A tyrosine near the C-terminus of profilin stood out at this site, where the protein's terminal helices offered a nanobody a mixed polar and hydrophobic surface. The target was an Agaricomycotina profilin, and the binder was a 125-residue nanobody (VHH). All structures and binding changes were computed, with none measured in the lab.

Target sequence: MSWQTYVDNNLVGSGKVSKAAIIGQSGGVWAASPGYNLSPAEQKAIVNAFTNPAETQANGVRLAGQKFFVLSVDVLTGQILGKKGADGCTIIKTKQAVLVTEYKAPIQHPESVPVVVSVADYLKSVNY

Starting nanobody: QVQLVESGGGLVQAGGSLRLACIASGRTIYIKIVAWFRQAPGKEREFVAAIEWKSGTTYYGESVKGRFTISRDNAKNTVYLQMNRLKPEDTAVYFCAAGIVVGYRFRKPESYNFWGQGTQVTVSS

The predicted pose of the binder on its target:
Amino acid sequence: MSWQTYVDNNLVGSGKVSKAAIIGQSGGVWAASPGYNLSPAEQKAIVNAFTNPAETQANGVRLAGQKFFVLSVDVLTGQILGKKGADGCTIIKTKQAVLVTEYKAPIQHPESVPVVVSVADYLKSVNY
Amino acid sequence: QVQLVESGGGLVQAGGSLRLACIASGRTIYIKIVAWFRQAPGKEREFVAAIEWKSGTTYYGESVKGRFTISRDNAKNTVYLQMNRLKPEDTAVYFCAAGIVVGYRFRKPESYNFWGQGTQVTVSS
Repeated sequence: MSWQTYVDNNLVGSGKVSKAAIIGQSGGVWAASPGYNLSPAEQKAIVNAFTNPAETQANGVRLAGQKFFVLSVDVLTGQILGKKGADGCTIIKTKQAVLVTEYKAPIQHPESVPVVVSVADYLKSVNY
Repeated sequence: QVQLVESGGGLVQAGGSLRLACIASGRTIYIKIVAWFRQAPGKEREFVAAIEWKSGTTYYGESVKGRFTISRDNAKNTVYLQMNRLKPEDTAVYFCAAGIVVGYRFRKPESYNFWGQGTQVTVSS
């Protein structure tokens, strides 16, 4: 299964994620849903967001030019939850990549997070 | 990886019953949903039934509702499809599929990450 298939079928195709990307921790976009363009600066900031969780929570994250308020940074699980009004994001670090996802209302984190976790957990189990 | 192996297919007379098994091996703890699809010659794969691994919630295609039952034996990593009151139109290759996500498109083959080789079911008049 290709990286784009994980984005299109498992993440966005779940109905619980509106936009998704998989980026490499060494750089580069491995896959992204149509029109979801993370800048190189955004990619670097996302990869580094787990290094200083207090700073990340204070400053928020920027995804495709849009700022999200960060609700939490969990370094042990490699998970960031963010909000932009009624919409939100779930960012999960794996061994080699970071899953960057957004959802739109009426979806909320309890519905979206399990989908992202399921994909991330599988990828970790196969060393990605 | 996850490997799926189907068994239990064969020839059966109309009105008869058959039980298919799908045995999962490998990294099975990541499976969230298992489904059966079938494909008759010259037709697209048709959704038959699905079961969510955690909740045990089941789903059925309209053509088999009330006749087929999907179930799971957690200890054996096996999903069963009990097919009762079989009809000639049930003749097809039956495929087991497993997905790492339960999504609203679970009736679509594209939602599934792992597939078995298929088992032939033939229902004669």

Numbering runs sequentially along each chain, without an antibody scheme. At the start, the binder's Gln1, Tyr30, Ile100 and Phe114 met that tyrosine, Tyr122, while CDR3 also reached the target's N-terminal region. Each trial made substitutions in the best design so far.

## Trial 1: Y30W

The binder's Tyr30, in CDR1, lay against the target's Asp121, Tyr122 and Ser125. With tryptophan there, computed binding went down. The variant could not be placed reliably, perhaps because the indole was too bulky for this stretch of helix.

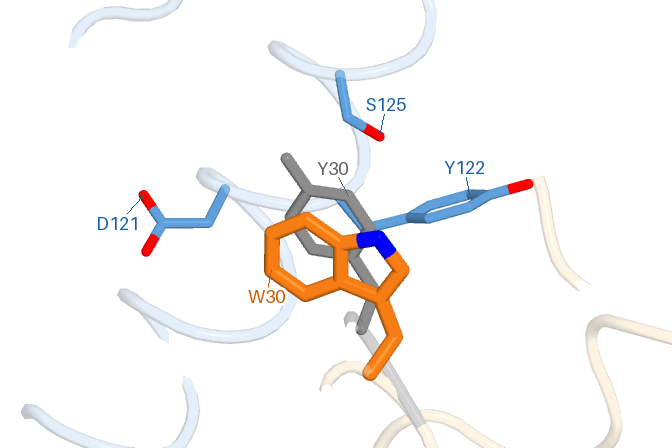
Y30W beside Asp121, Tyr122 and Ser125, with the old side chain gray, the new one orange and target residues blue. In every panel, a dashed line is a polar contact in that particular model; only those that persist from model to model count as bonds in the text.

## Trial 2: R105I/Y112K

In CDR3, Arg105 rested on the target's Gly13, and Tyr112 grazed its Met1. Predicted binding was greatly reduced, and the complex became uncertain. Either losing a long polar side chain or replacing an aromatic ring with a charge could have been responsible.

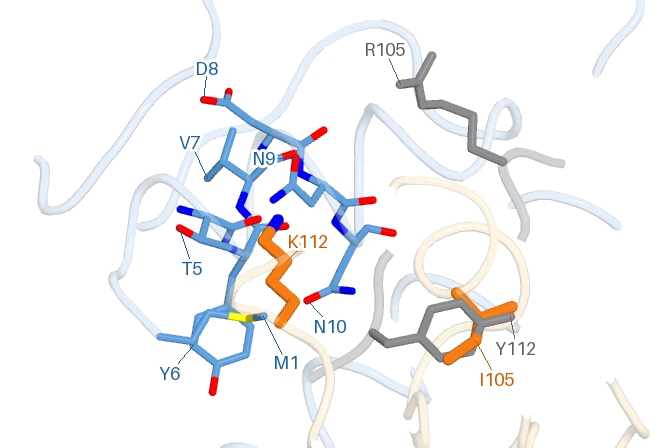
R105I/Y112K overlaid on the earlier pose, near target Met1 and Thr5 to Asn10.

## Trial 3: N113G/F114M

CDR3's Asn113 touched the target's Met1 and hydrogen-bonded to its Asn10, while Phe114 leaned on Tyr122. The calculation disfavored the pair. Gly113 lost the hydrogen bond, and both new residues only brushed the target. The binder's Tyr104 gained a backbone hydrogen bond to Gly13, but its Arg27 lost packing with Ser125 and Glu110 lost its bond to Asn9. Weaker anchoring of the loop's end was a plausible cause.

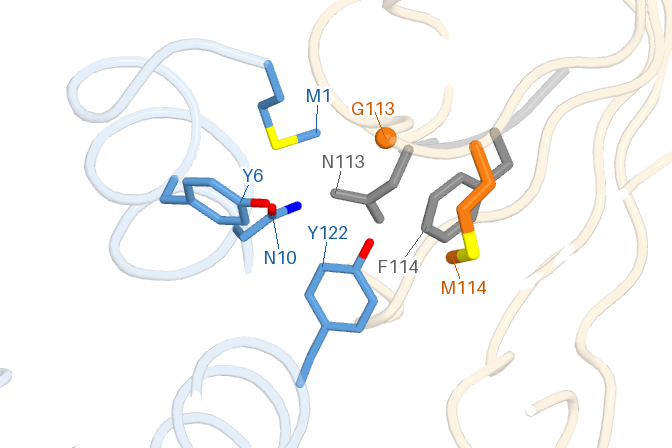
N113G/F114M with target Met1, Tyr6, Asn10 and Tyr122.

## Trial 4: I100T/E110T

Ile100 of CDR3 nestled among the target's Tyr6, Asn10, Val119 and Tyr122, and Glu110 made a backbone hydrogen bond to Asn9. Computed binding fell sharply, leaving no dependable arrangement. A smaller, polar threonine probably suited the largely hydrophobic patch poorly, though E110T may have contributed.

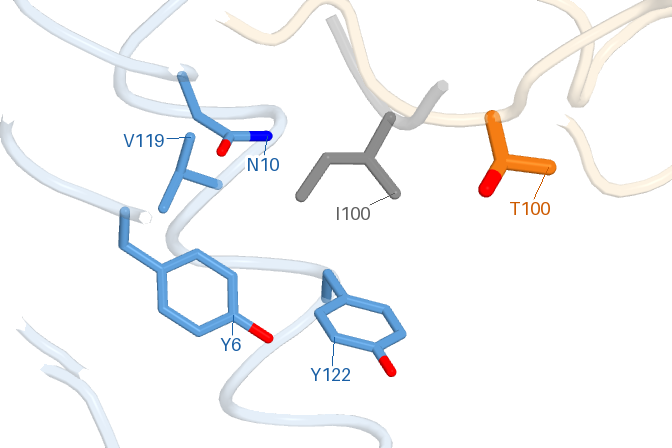
I100T with target Tyr6, Asn10, Val119 and Tyr122.

## Trial 5: Y104S/N113Y

The binder's Tyr104 covered the target's Ser14 and Gly15, and Asn113 bonded to Asn10. This combination was strongly disfavored by the calculation, and its placement was unresolved. Removing one ring may have cost packing, while adding the other may have crowded the N-terminal helix.

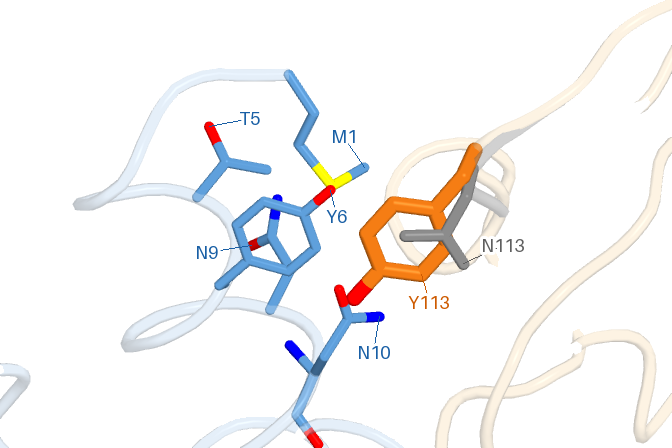
N113Y overlaid on the earlier pose, near target Met1, Thr5, Tyr6, Asn9 and Asn10.

## Trial 6: F114Y

This substitution added a hydroxyl to the binder's Phe114, which contacted the target's Tyr122. Predicted binding was much reduced. No trustworthy complex emerged, suggesting that the hydroxyl lacked room or a polar partner.

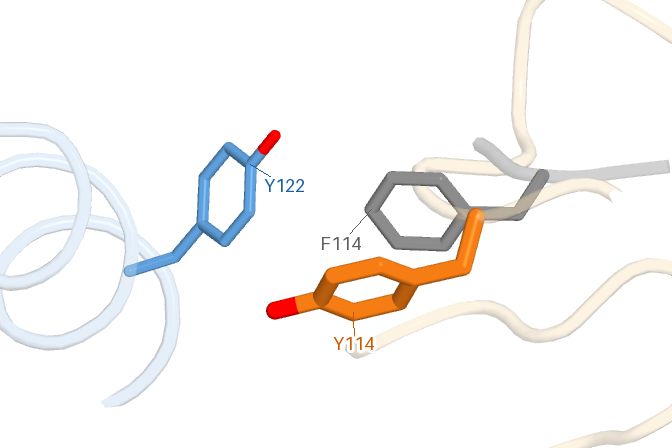
F114Y next to target Tyr122.

## Trial 7: K32N

Lys32 in CDR1 made only glancing contact with the target's Ser118. Asparagine sent computed binding far down and left the binding mode unclear. So slight a contact did not explain the loss.

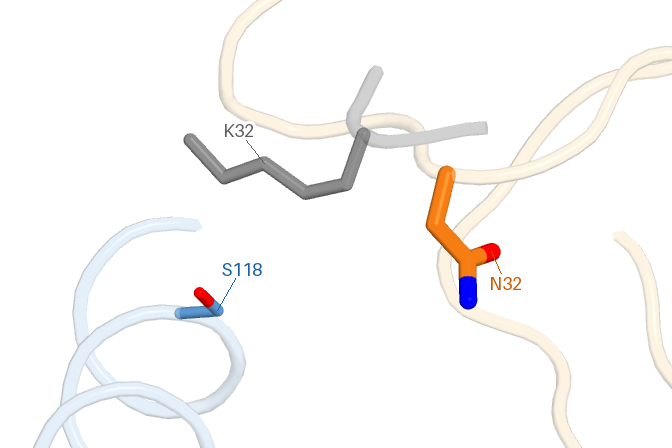
K32N next to target Ser118.

## Trial 8: Y30N/I100T

The binder's Tyr30 and Ile100 both bordered the target's Tyr122, also reaching Asp121 and Val119 respectively. The calculation strongly disfavored replacing them together and gave no reliable structure. Both side chains became smaller, probably stripping packing from around Tyr122, but their effects could not be separated.

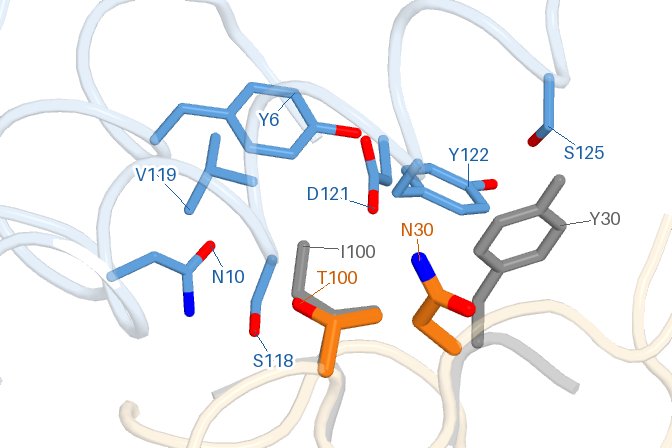
Y30N/I100T overlaid on the earlier pose, with target residues including Tyr6, Val119, Asp121, Tyr122 and Ser125.

## Trial 9: N113F

The binder's Asn113, which met the target's Met1 and Asn10, became phenylalanine. Computed binding dropped steeply, and the pose was uncertain. A rigid ring unable to replace the amide's hydrogen bond was probably a poor fit, consistent with the earlier variant carrying tyrosine here.

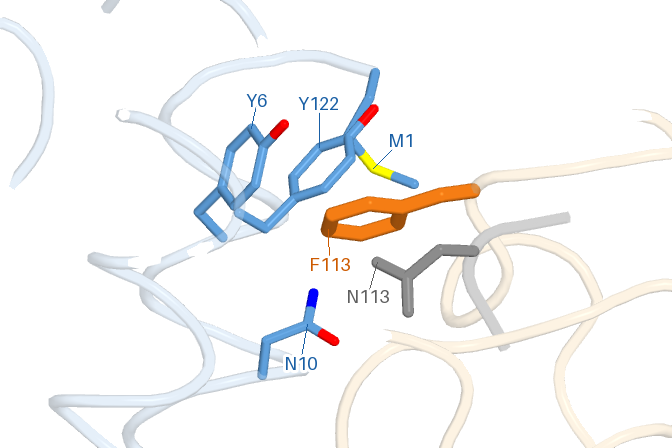
N113F with target Met1, Tyr6, Asn10 and Tyr122.

## Trial 10: G103Q/Y112K

In CDR3, Gly103 skimmed the target's Ser14 and Tyr112 its Met1. Predicted binding was greatly reduced, with no settled placement. These marginal contacts offered little explanation, although either residue might have supported the loop's shape.

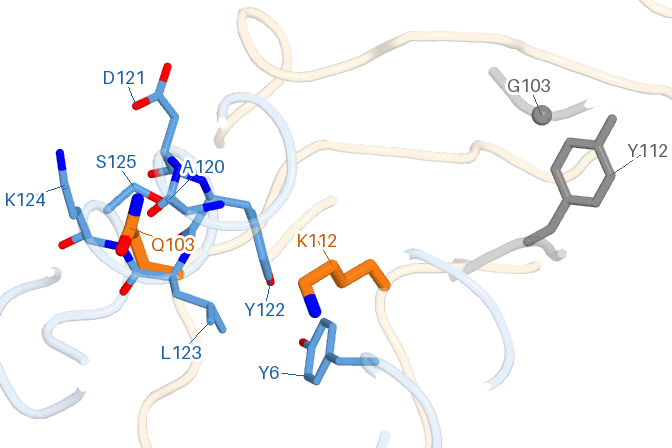
G103Q/Y112K overlaid on the earlier pose, near target Tyr6 and Ala120 to Ser125.

## Trial 11: Y30H

Histidine replaced the binder's Tyr30 against the target's Asp121, Tyr122 and Ser125. Predicted binding improved, and this became the best design so far. His30 kept those contacts and added a hydrogen bond to Ser125, although the binder's Tyr104 slipped off Ser14. A compact polar ring apparently combined packing and hydrogen bonding better than the larger tyrosine or tryptophan.

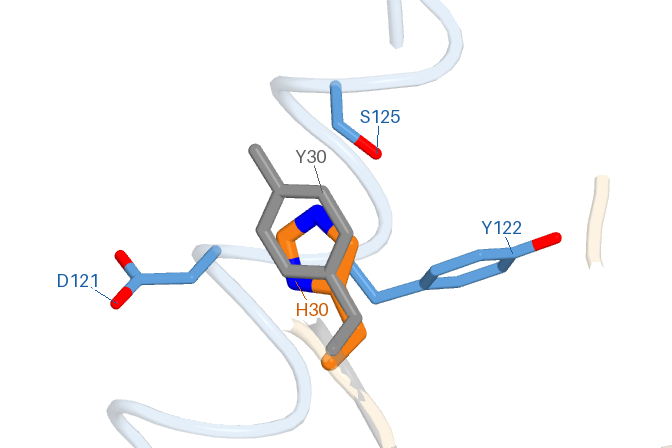
Y30H with target Asp121, Tyr122 and Ser125.

## Trial 12: K32Q/Y112V

The binder's Lys32 and Tyr112 lightly touched the target's Ser118 and Met1, respectively. On the Y30H background, computed binding went down. Both replacements kept those faint contacts. The binder's Tyr104 gained packing with Gly13 and Ser14, and Ser111 gained a backbone hydrogen bond to Asn10, but Ile100 left Tyr6. These mixed shifts gave no clear cause.

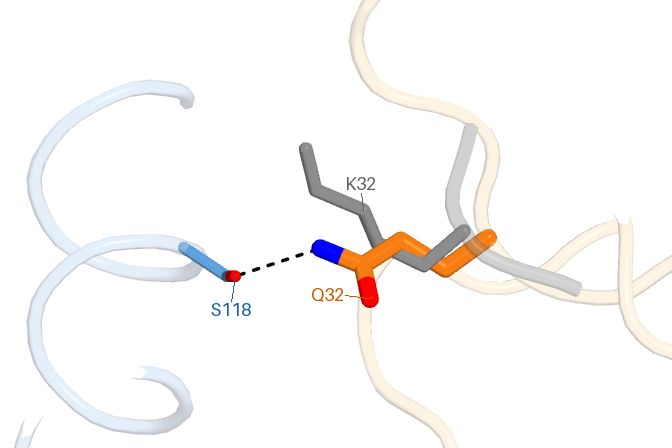
K32Q next to target Ser118.

## Trial 13: E110Q/N113Q

The binder's Glu110 had a backbone hydrogen bond to the target's Asn9, and Asn113 met Met1 and Asn10. The calculation favored the pair, which joined Y30H in the best design so far. Gln110 only brushed Met1, Thr5 and Asn9, whereas Gln113 kept the Met1 contact and Asn10 hydrogen bond and also reached Tyr6. Its extra methylene probably extended packing while preserving the amide.

Elsewhere, the binder's Tyr104 gained packing and a backbone hydrogen bond with Gly13, and Arg105 reached Asn9. His30 lost its packing against Ser125, and Ile100 lost Tyr6.

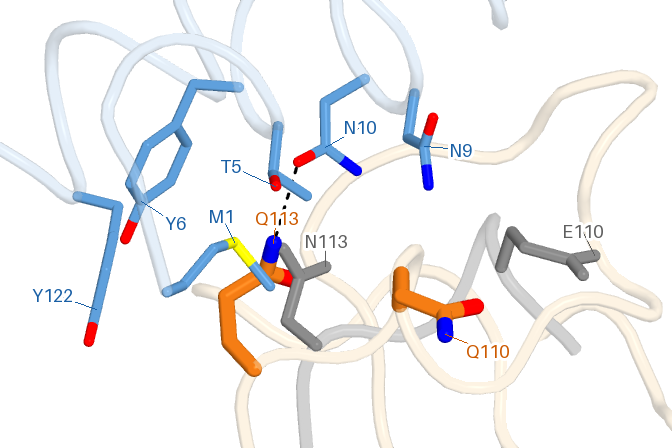
E110Q/N113Q with target Met1, Thr5, Tyr6, Asn9, Asn10 and Tyr122.

## Trial 14: I100L

The binder's Ile100 now sat against the target's Val119 and Tyr122. Its isomer leucine lowered computed binding substantially. Leu100 kept Tyr122 but lost Val119, suggesting that shape mattered as well as hydrophobicity. Threonine, tried earlier in pairs, shared isoleucine's branching but lacked its nonpolar bulk.

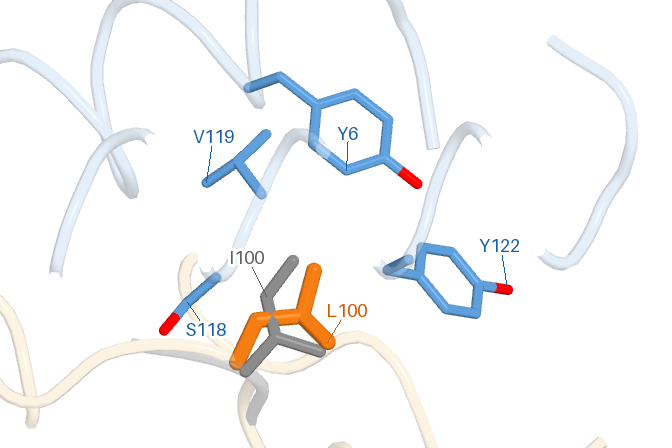
I100L with target Tyr6, Ser118, Val119 and Tyr122.

## Trial 15: Q110E

The binder's Gln110, at the fringe of the target's Met1, Thr5 and Asn9, reverted to glutamate. Predicted binding was essentially unchanged, and the best design so far kept Gln110. Glutamate made the same light contacts, so charge seemed unimportant here. This pointed to N113Q as the source of the gain in trial 13.

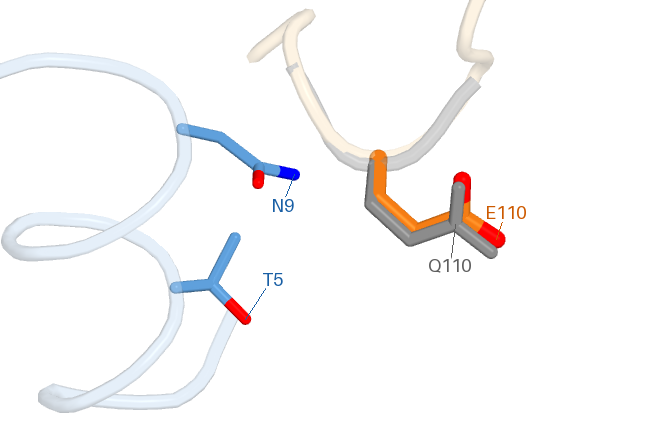
Q110E with target Thr5 and Asn9.

## Trial 16: G103R/Y112R

The binder's Gly103 lay just within reach of the target's Gly13 and Ser14, and Tyr112 of Met1. Two arginines were heavily disfavored by the calculation, and the complex could not be modelled reliably. As in trial 10, disturbed loop shape was a possibility, but neither substitution was isolated.

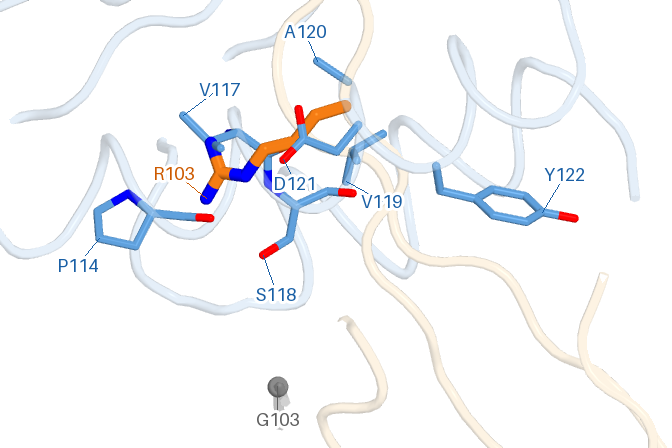
G103R overlaid on the earlier pose, near target Pro114 and Val117 to Tyr122.

## Trial 17: S111I

Ser111 in CDR3 made a backbone hydrogen bond to the target's Asn10. With isoleucine, predicted binding was reduced. The bond survived and Ile111 added contact with Asn9, so the contacts did not explain the decline. A branched hydrophobic side chain may have suited these polar surroundings poorly.

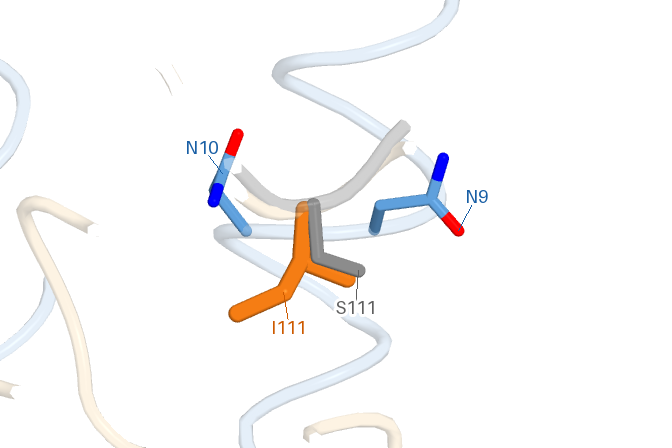
S111I with target Asn9 and Asn10.

## Trial 18: Y104W/Q110V

The binder's Tyr104 lay over the target's Gly13 and Gly15, with a backbone hydrogen bond to Gly13, while Gln110 brushed Met1, Thr5 and Asn9. Computed binding went down a long way. Both replacements kept the same contacts, leaving the loss unexplained and attributable to neither alone.

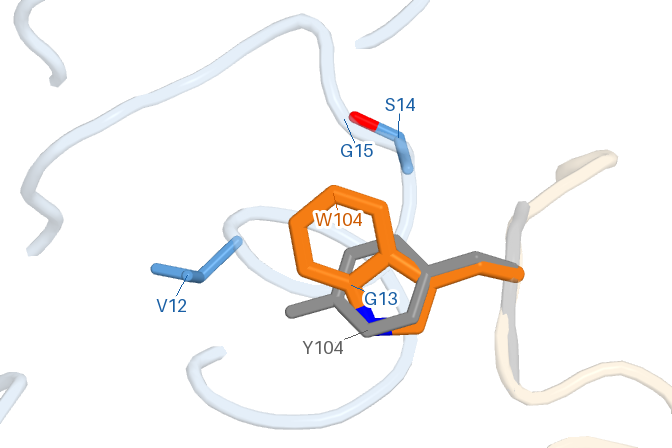
Y104W with target Val12, Gly13, Ser14 and Gly15.

## What the target wants from a binder

The best design overall came from trial 13 and carried Y30H/E110Q/N113Q. Its predicted binding was much improved over the start, and its interface was modelled with confidence.

Final nanobody: QVQLVESGGGLVQAGGSLRLACIASGRTIHIKIVAWFRQAPGKEREFVAAIEWKSGTTYYGESVKGRFTISRDNAKNTVYLQMNRLKPEDTAVYFCAAGIVVGYRFRKPQSYQFWGQGTQVTVSS

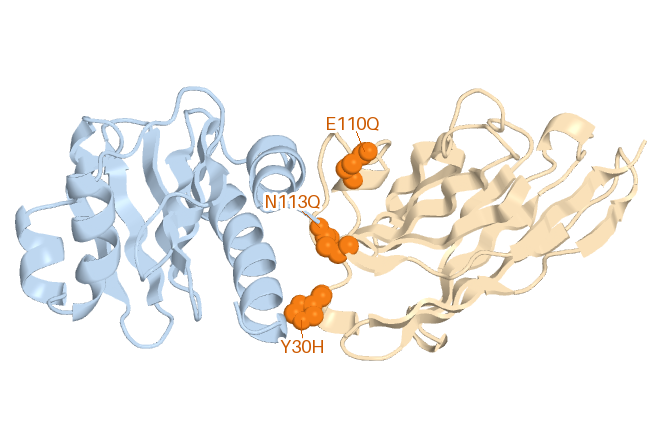
The final complex, with the target pale blue, the binder pale orange and side chains that differ from the start as orange spheres.

The predictions favored surrounding the target's Tyr122 with closely fitted side chains. These were a compact polar ring at binder position 30 to bond with Ser125, isoleucine at 100 to reach Val119, and phenylalanine without an added hydroxyl at 114.

On the target's N-terminal side, they favored glutamine at binder position 113, bonding to Asn10 while touching Met1 and Tyr6. The binder's Val101 covered Asn10, Ser14 and Val115 but was never varied. Its Tyr104 and Arg105 lay over Gly13, and Ser111 bonded to Asn10 through the backbone. Position 110 accepted glutamine or glutamate.

The calculations argued against tryptophan at binder position 30, leucine at 100, isoleucine at 111 and aromatic rings at 113. Light contact did not make a residue free to change: every variant altering the binder's Lys32, Gly103 or Tyr112 was disfavored, although only K32N was tested alone.